# Shaping a minibinder for a PilZ domain

The target is a PilZ domain-containing protein from Hyphomicrobiales, and the sequence used here may be just one domain of it. The site spans several beta strands and their adjoining loops, with a mix of hydrophobic and charged side chains.

Target sequence: MEPARTPVERRLSNRTRCSHLAEIKIGANVTIHAIVKDLSGGGAKIQLPRDAWMPRSFVLSIPDKLLYQQAICRWRRGDFAGLEFVADQP

Starting minibinder, 90 residues: MSRRRLRRFLRRFRRLIRRFLRRLRRQGVRNFYVELRQLPEIDGDGSFYAIITTSDGQTYVAYAEDSDEGEPFVFARLENGILRLIEQIQ

Computed backbone of the complex, before any changes:
């Protein structure tokens, strides 16, 4: 995002293409690595090898964005997965 | 889930873990540590994982999801930040 955006343009650009390193945390000692390709307030699209297994629910960490969120994998297609963030507590 | 169904599910999960550990022992693994934990529920479904670390430096994840959809049990090995599926058991 180079220039400042008007309020309307910021709303229309609610998904951001990116390339951030991400970590999928399972317990204390297991971390799966992925790359975030698109990020929004409600979810993300990540890249990982198509033969890599991942759980349906996990914590996603994106250190460069200081993001640490419970996520649910909603779809997998090829080397990509679509995640939904859990937006609310209980 | 009823307490009775959960008990049967966990008993089967533990049995499959023990069977997997016996396979590792037959392959020469001398010692291992197992951490079993429950993940937060998703849509009323519970999930469980066991992290198995071995004396030769390998890490495995056993995963169970208690849902009506099937695919209840997975065993995977951690390889360079990726979980590779070893087996999936109904």
């Amino acid at each position: 995002m180079e220039p400042a955006r008007t309020p309307v343009e910021r709303r229309l650009s609610n998904r951001t293409r990116c390339s951030h390193l991400a970590e999928i945390k399972i317990g204390a000692n297991v971390t799966i690595h992925a790359i975030v390709k698109d990020l929004s307030g409600g979810g993300a699209k990540i890249q990982l090898p198509r033969d890599a297994w991942m759980p349906r629910s996990f914590v996603l960490s994106i250190p460069d964005k200081l993001l640490y969120q419970q996520a649910i994998c909603r779809w997998r297609r090829g080397d990509f997965a679509g995640l939904e963030f859990v937006a609310d507590q209980p | 889930m009823s307490r009775r169904r959960l008990r049967r599910f966990l008993r089967r999960f533990r049995r499959l873990i023990r069977r997997f550990l016996r396979r590792l022992r037959r392959q020469g693994v001398r010692n291992f540590y197992v951490e079993l934990r429950q993940l937060p529920e998703i849509d009323g479904d519970g999930s469980f994982y066991a992290i198995i670390t071995t004396s030769d430096g390998q890490t495995y994840v056993a995963y169970a999801e208690d849902s009506d959809e099937g695919e209840p049990f997975v065993f995977a090995r951690l390889e360079n930040g990726i979980l590779r599926l070893i087996e999936q058991i109904q």

Every structure here, and every gain, loss or neutral effect, is a computational estimate rather than a measurement. At each step, a script made one or two mutations in the parent, meaning the best binder so far, and the variant was compared with that parent.

## The binder's loops

Step 1 tried L39F/I42F, and the computed effect on binding was flat. Binder L39 had only grazed target S57, whereas F39 lay against target I26 and P55. Binder F42 kept the contact with target S57 and traded I72 for Q70. There seemed to be room for aromatic rings here, but no net reward, so the starting design remained the parent.

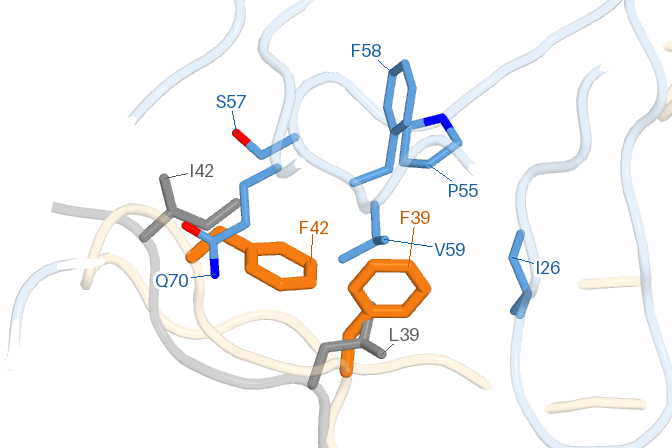
L39F/I42F near target I26, P55, S57 and Q70, with the old binder laid onto the new pose, old side chains in gray, new ones in orange and target residues in blue. Here and below, any dashes link polar atoms that lie close in one sampled model; the description keeps to bonds found in a majority of the models.

For step 2, S67P, the prediction was essentially unchanged binding. Neither serine nor proline made steady contact with the target from this loop. Elsewhere, binder I42 left target S57 and binder D45 lost its salt bridge to target R56, suggesting that both contacts were dispensable. The proline was not kept.

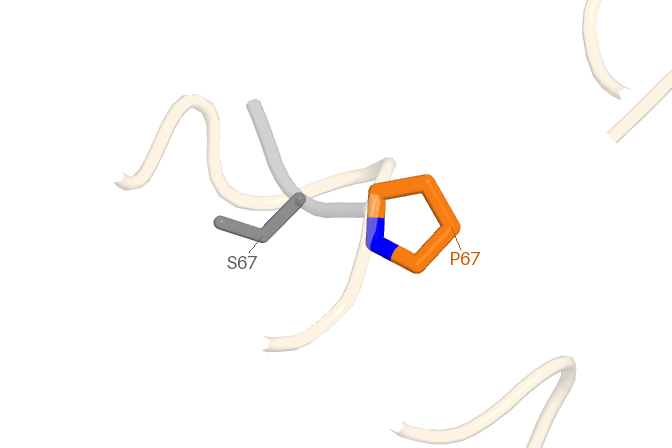
S67P, with the old binder laid onto the new pose and no target residue close enough to be drawn.

## The strands facing target W53

Given L83H/R84A in step 3, the binder was expected to bind far worse. In the parent, L83 rested on target I32 and W53 and shared a backbone hydrogen bond with W53, while R84 formed a salt bridge with target D51. The variant could not be placed reliably and was dropped. A polar ring in a hydrophobic spot or the missing charge could each have been responsible.

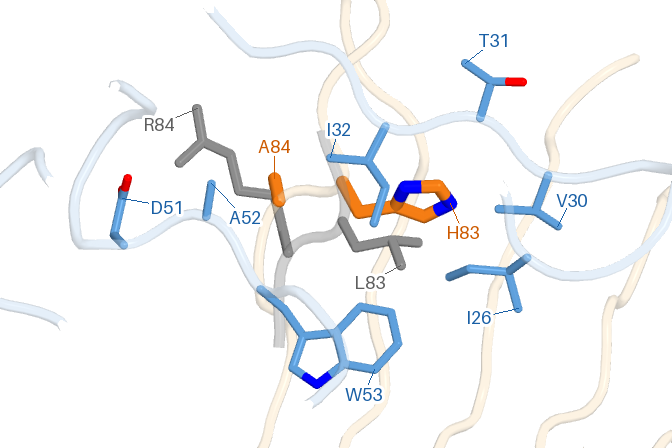
L83H/R84A with target I32, D51, W53 and their neighbors.

Carrying Y63T/R84Y in step 4, the modeled complex appeared less stable than the parent's. Binder Y63 had covered target W53 and P55, which a short threonine would struggle to do, and tyrosine at 84 could not supply a positive charge for target D51. With no trustworthy pose, the two explanations could not be separated. Both mutations were discarded.

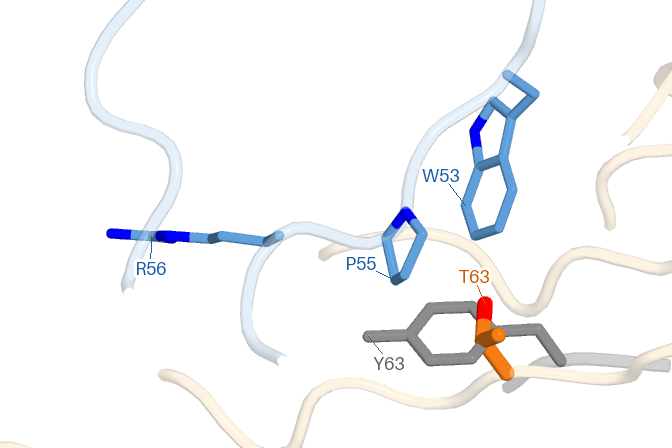
Y63T beside target W53, P55 and R56.

Step 5 modeled D66N, which appeared to leave binding unaffected. Neither side chain engaged the target steadily, so removing the charge probably mattered little. As in step 2, binder I42 lost target S57 and binder D45 lost target R56 at no evident cost. The parent stayed the same.

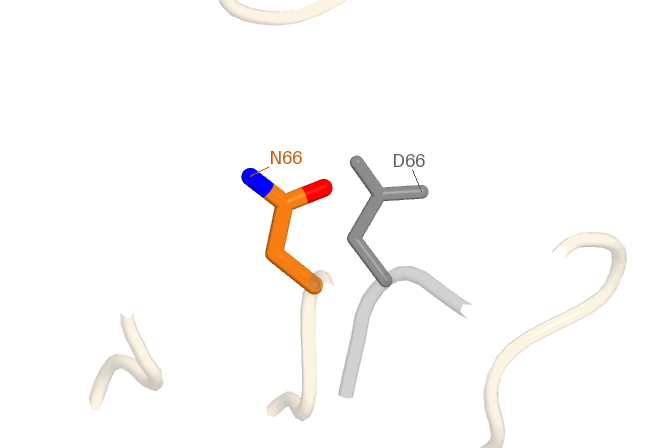
D66N, with no target residue near enough to be drawn.

In step 6, Y63I/L78H was computed to bind about as well as the parent. Binder I63 held on to target W53 but no longer reached P55. Binder H78 kept leucine's contact with target V30 and added a hydrogen bond to the backbone of T31, while the salt bridges from binder D45 and E65 to target R56 disappeared. Gains and losses may have canceled, and the pair was not kept.

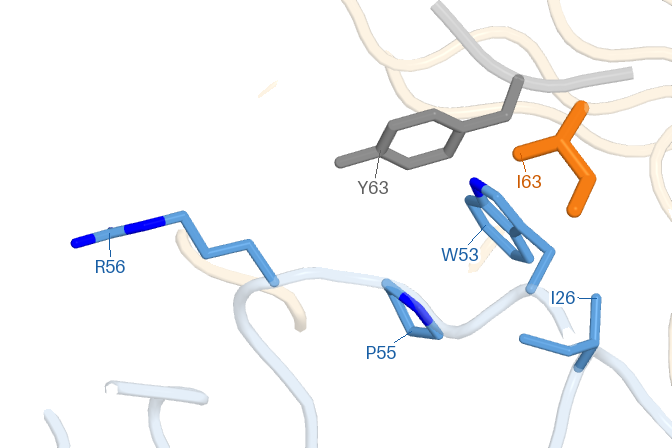
Y63I among target I26, W53, P55 and R56.

The call on L83M, step 7, was no real change in predicted binding. Methionine reproduced leucine's contacts with target I32 and W53, and the backbone hydrogen bond to W53 survived. One flexible hydrophobic side chain apparently stood in for another, without earning a place in the parent.

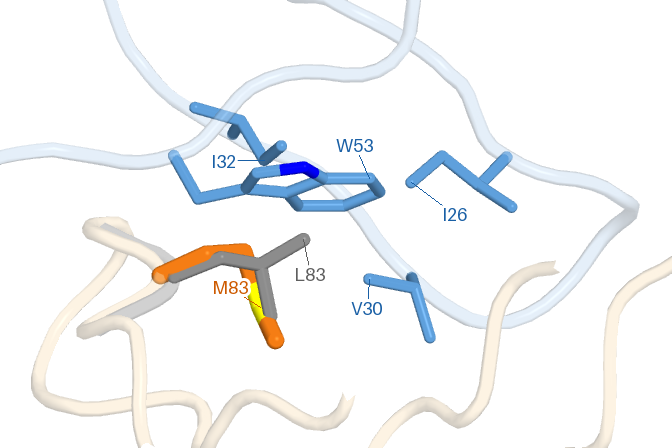
L83M next to target I26, V30, I32 and W53.

With Y49R/R84K in step 8, the binder was predicted to bind worse. Binder Y49 had lain against target I26 and G27, a surface that probably suits a flat ring better than a charged chain. Lysine at 84 preserved the charge, though not arginine's reach or geometry, opposite target D51. The pose was too uncertain to show which mattered, and the variant was set aside.

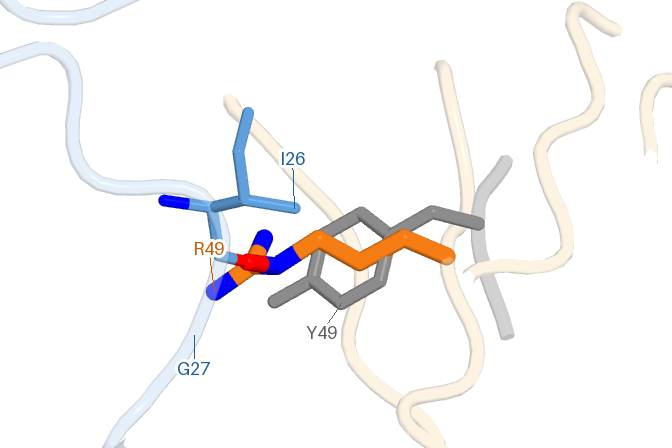
Y49R beside target I26 and G27.

## The W53 patch and the loop near R56

With D43E/L83A in step 9, the modeled complex looked more stable than the parent's. Binder D43 had hardly reached target R56 and R74. Glutamate, one carbon longer, formed salt bridges with both and leaned on target I72. Binder A83, despite its size, retained the contacts with target I32 and W53 and the backbone hydrogen bond. Longer reach at 43 and less crowding at 83 were both plausible causes, and the pair went forward as the new parent.

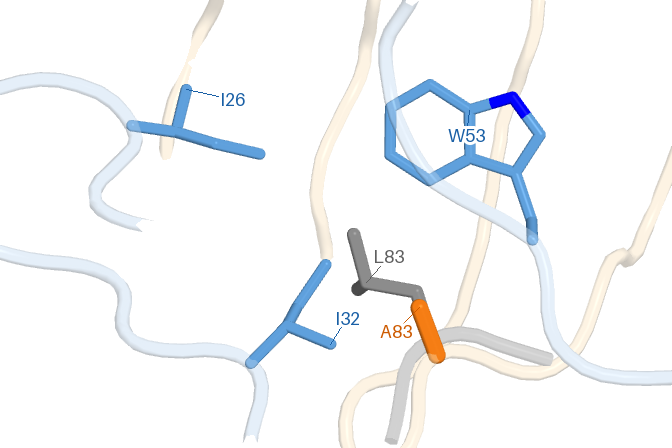
L83A facing target I26, I32 and W53.

Step 10 modeled I42T/A76N, and it appeared to impair binding. Binder I42 had nestled against target S57, Q70 and I72, but the smaller, more polar threonine only brushed S57. Binder N76 made fuller contact with target W53 than alanine had, although an amide pressed against a tryptophan may give up water without finding a hydrogen-bond partner. Either could explain the decline, and neither was retained.

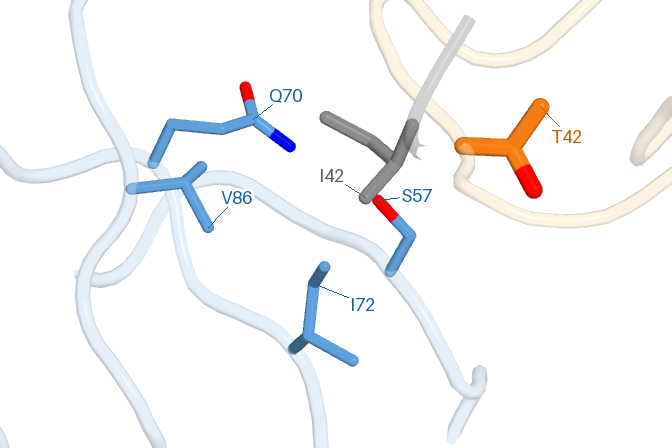
I42T with target S57, Q70, I72 and V86.

For Y63P/I82M in step 11, the computed outcome was strongly negative for binding, and the pair was rejected. The parent's Y63 had covered target W53 and P55, and its I82 had touched target P49. No dependable pose emerged for the variant. Proline was the likelier culprit, since it lacks the backbone NH that strand pairing uses, but it was not tested alone.

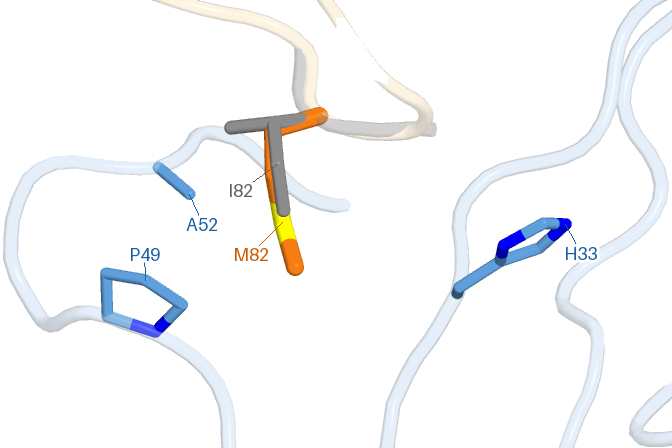
I82M near target H33, P49 and A52.

## The binder's sheet and target V30

Step 12, I51W/Y63Q, came back with predicted binding greatly weakened. Binder I51 had sat against target V30, where a tryptophan might not fit, and glutamine at 63 replaced the ring over target W53 and P55 with a polar chain. Those explanations remained guesses, because the variant's position on the target was unresolved. The parent stood.

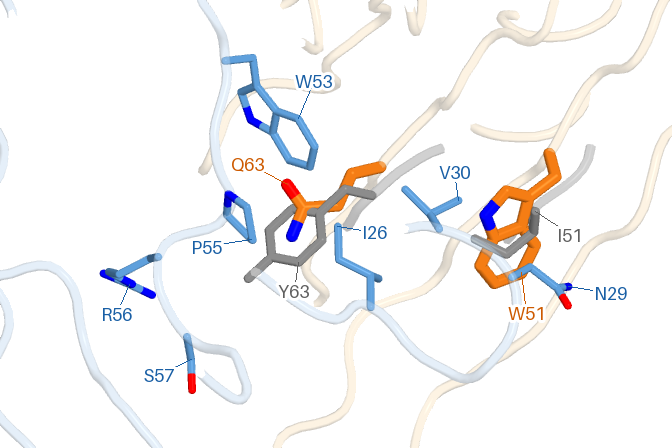
I51W/Y63Q with target N29, V30, W53, P55 and surrounding residues.

Given Y49Q/I51W in step 13, the binder was likely to bind far worse, by the same computation. Glutamine removed the ring lying on target I26 and G27, and tryptophan again replaced the isoleucine facing target V30. This variant also lacked a credible pose and was dropped. Two large losses sharing I51W cast suspicion on bulk at 51, though each also removed an interface tyrosine.

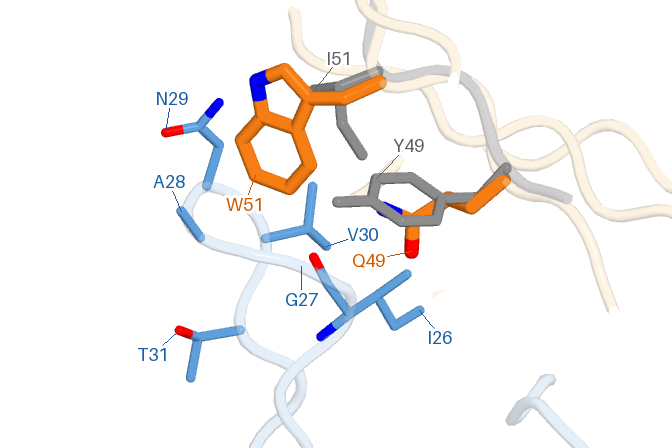
Y49Q/I51W laid onto the earlier design's pose, beside the target stretch from I26 to T31.

Carrying V61L in step 14, the complex appeared far more stable in the model than the parent's. Binder V61 had touched target V30 and W53, while leucine touched only W53, and the pose shifted. Binder L39 now met target I26, and binder Y49 gained a hydrogen bond to target N29 and contact with V30. Binder I42 left target I72, and binder E43 gave up its salt bridges to target R56 and R74.

This lone mutation earned the credit and was carried forward. The longer side chain seems to have reseated the binder, bringing its Y49 into a better fit with the target's loop.

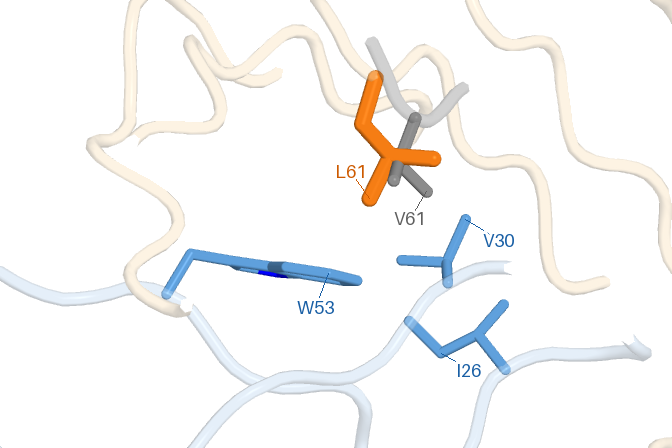
V61L among target I26, V30 and W53.

## The rims of the interface

Step 15 modeled I82Q, which seemed to make little difference to binding. Glutamine kept isoleucine's contact with target P49, added A52 and formed a hydrogen bond to the backbone of target H33. Binder L61 also picked up target V30, but binder R84 lost its salt bridge to target D51. The exchange apparently came out even, suggesting that this bridge was not indispensable. The parent kept I82.

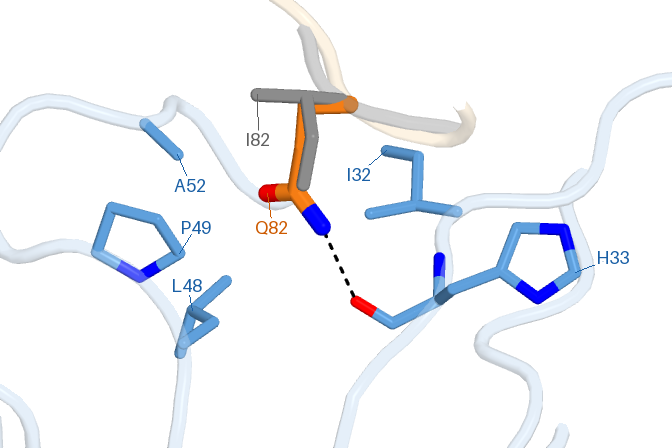
I82Q beside target I32, H33, P49 and A52.

Step 16 introduced I51V/E65G, and the computed effect on binding was positive. Binder V51 only skimmed target N29 and V30, where isoleucine had pressed on V30. Binder E65 had been marginally in touch with target R56, and glycine made no steady contact, while binder E71 now settled against R56. These contacts did little to explain the gain, though less crowding or a more flexible loop may have helped. The variant became the parent.

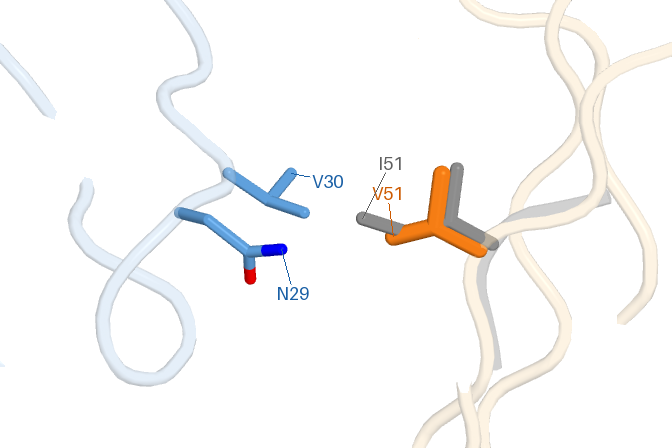
I51V opposite target N29 and V30.

## The core and the target's G27 loop

The prediction for step 17, I42V/A83L, was much weaker binding. Binder I42 had lain against target Q70 and hydrogen-bonded to it through its own backbone, whereas valine only grazed S57 and Q70. Leucine at 83 kept alanine's contacts and added target V30. Binder L61 gained target I26 and binder I82 gained A52, but the hydrogen bonds from binder E43 to target G27, and from binder Y49 to target A28 and N29, were lost.

Extra bulk at 83 may have nudged the binder away from that loop, or the shorter residue at 42 may have loosened its hold. Neither mutation was kept.

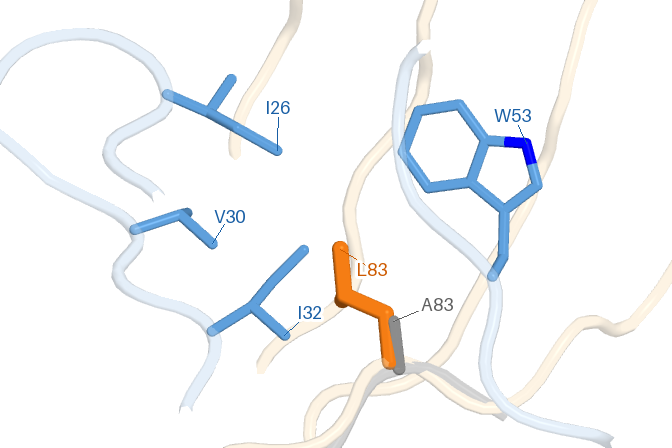
A83L against target I26, V30, I32 and W53.

With L61V in step 18, the binder was expected to bind worse. Valine contacted target V30 in place of W53, and binder E43 lost its hydrogen bond to the backbone of target G27. This reversal agreed with step 14, supporting the idea that leucine's reach helped seat the binder. L61 stayed.

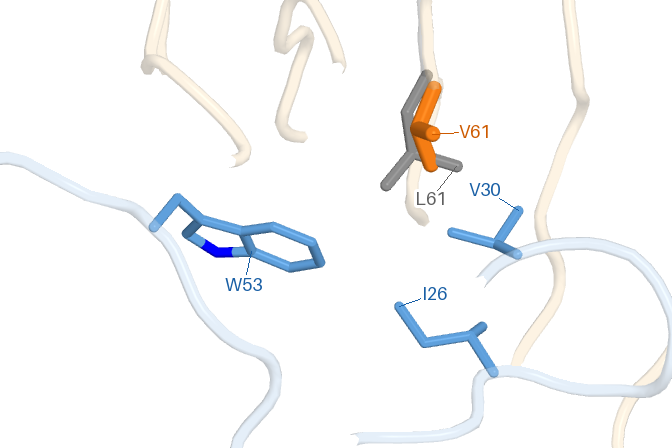
L61V with target I26, V30 and W53.

## What this target wants from a binder

The best design came from step 16 and carried D43E/I51V/V61L/E65G/L83A. It had a confidently modeled interface and was predicted to bind far better than the start.

Final sequence: MSRRRLRRFLRRFRRLIRRFLRRLRRQGVRNFYVELRQLPEIEGDGSFYAVITTSDGQTYLAYAGDSDEGEPFVFARLENGIARLIEQIQ

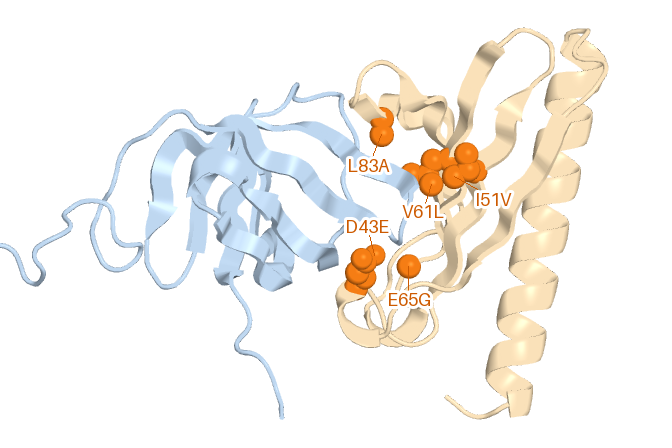
The final complex, with the target in pale blue, the binder in pale orange and side chains that differ from the start as orange spheres.

The predictions favored a hydrophobic cradle around target W53, built from binder L61, Y63, V74, A83 and L85. Leucine over valine at 61 was the best-supported choice. Position 63 did best with a sizable hydrophobic side chain, and 83 with a nonpolar one, probably small once L61 was present. Backbone hydrogen bonds from binder G81 to target H33 and from binder A83 to target W53 secured that side.

The other anchor was the target stretch from I26 to V30. There the models favored tyrosine at binder 49, offering both a ring and hydrogen bonds, with E43 bonding to the backbone of target G27 and a compact residue at 51. Nearby, binder 42 seemed to need a hydrophobic side chain larger than valine against target Q70.

Salt bridges looked more negotiable. Binder E69 paired with target R56 and binder R84 with target D51, but such pairings came and went without tracking predicted binding. The changes to avoid, all inferred from paired mutations, were tryptophan at 51, proline or polar residues at 63, histidine at 83 and loss of the tyrosine at 49.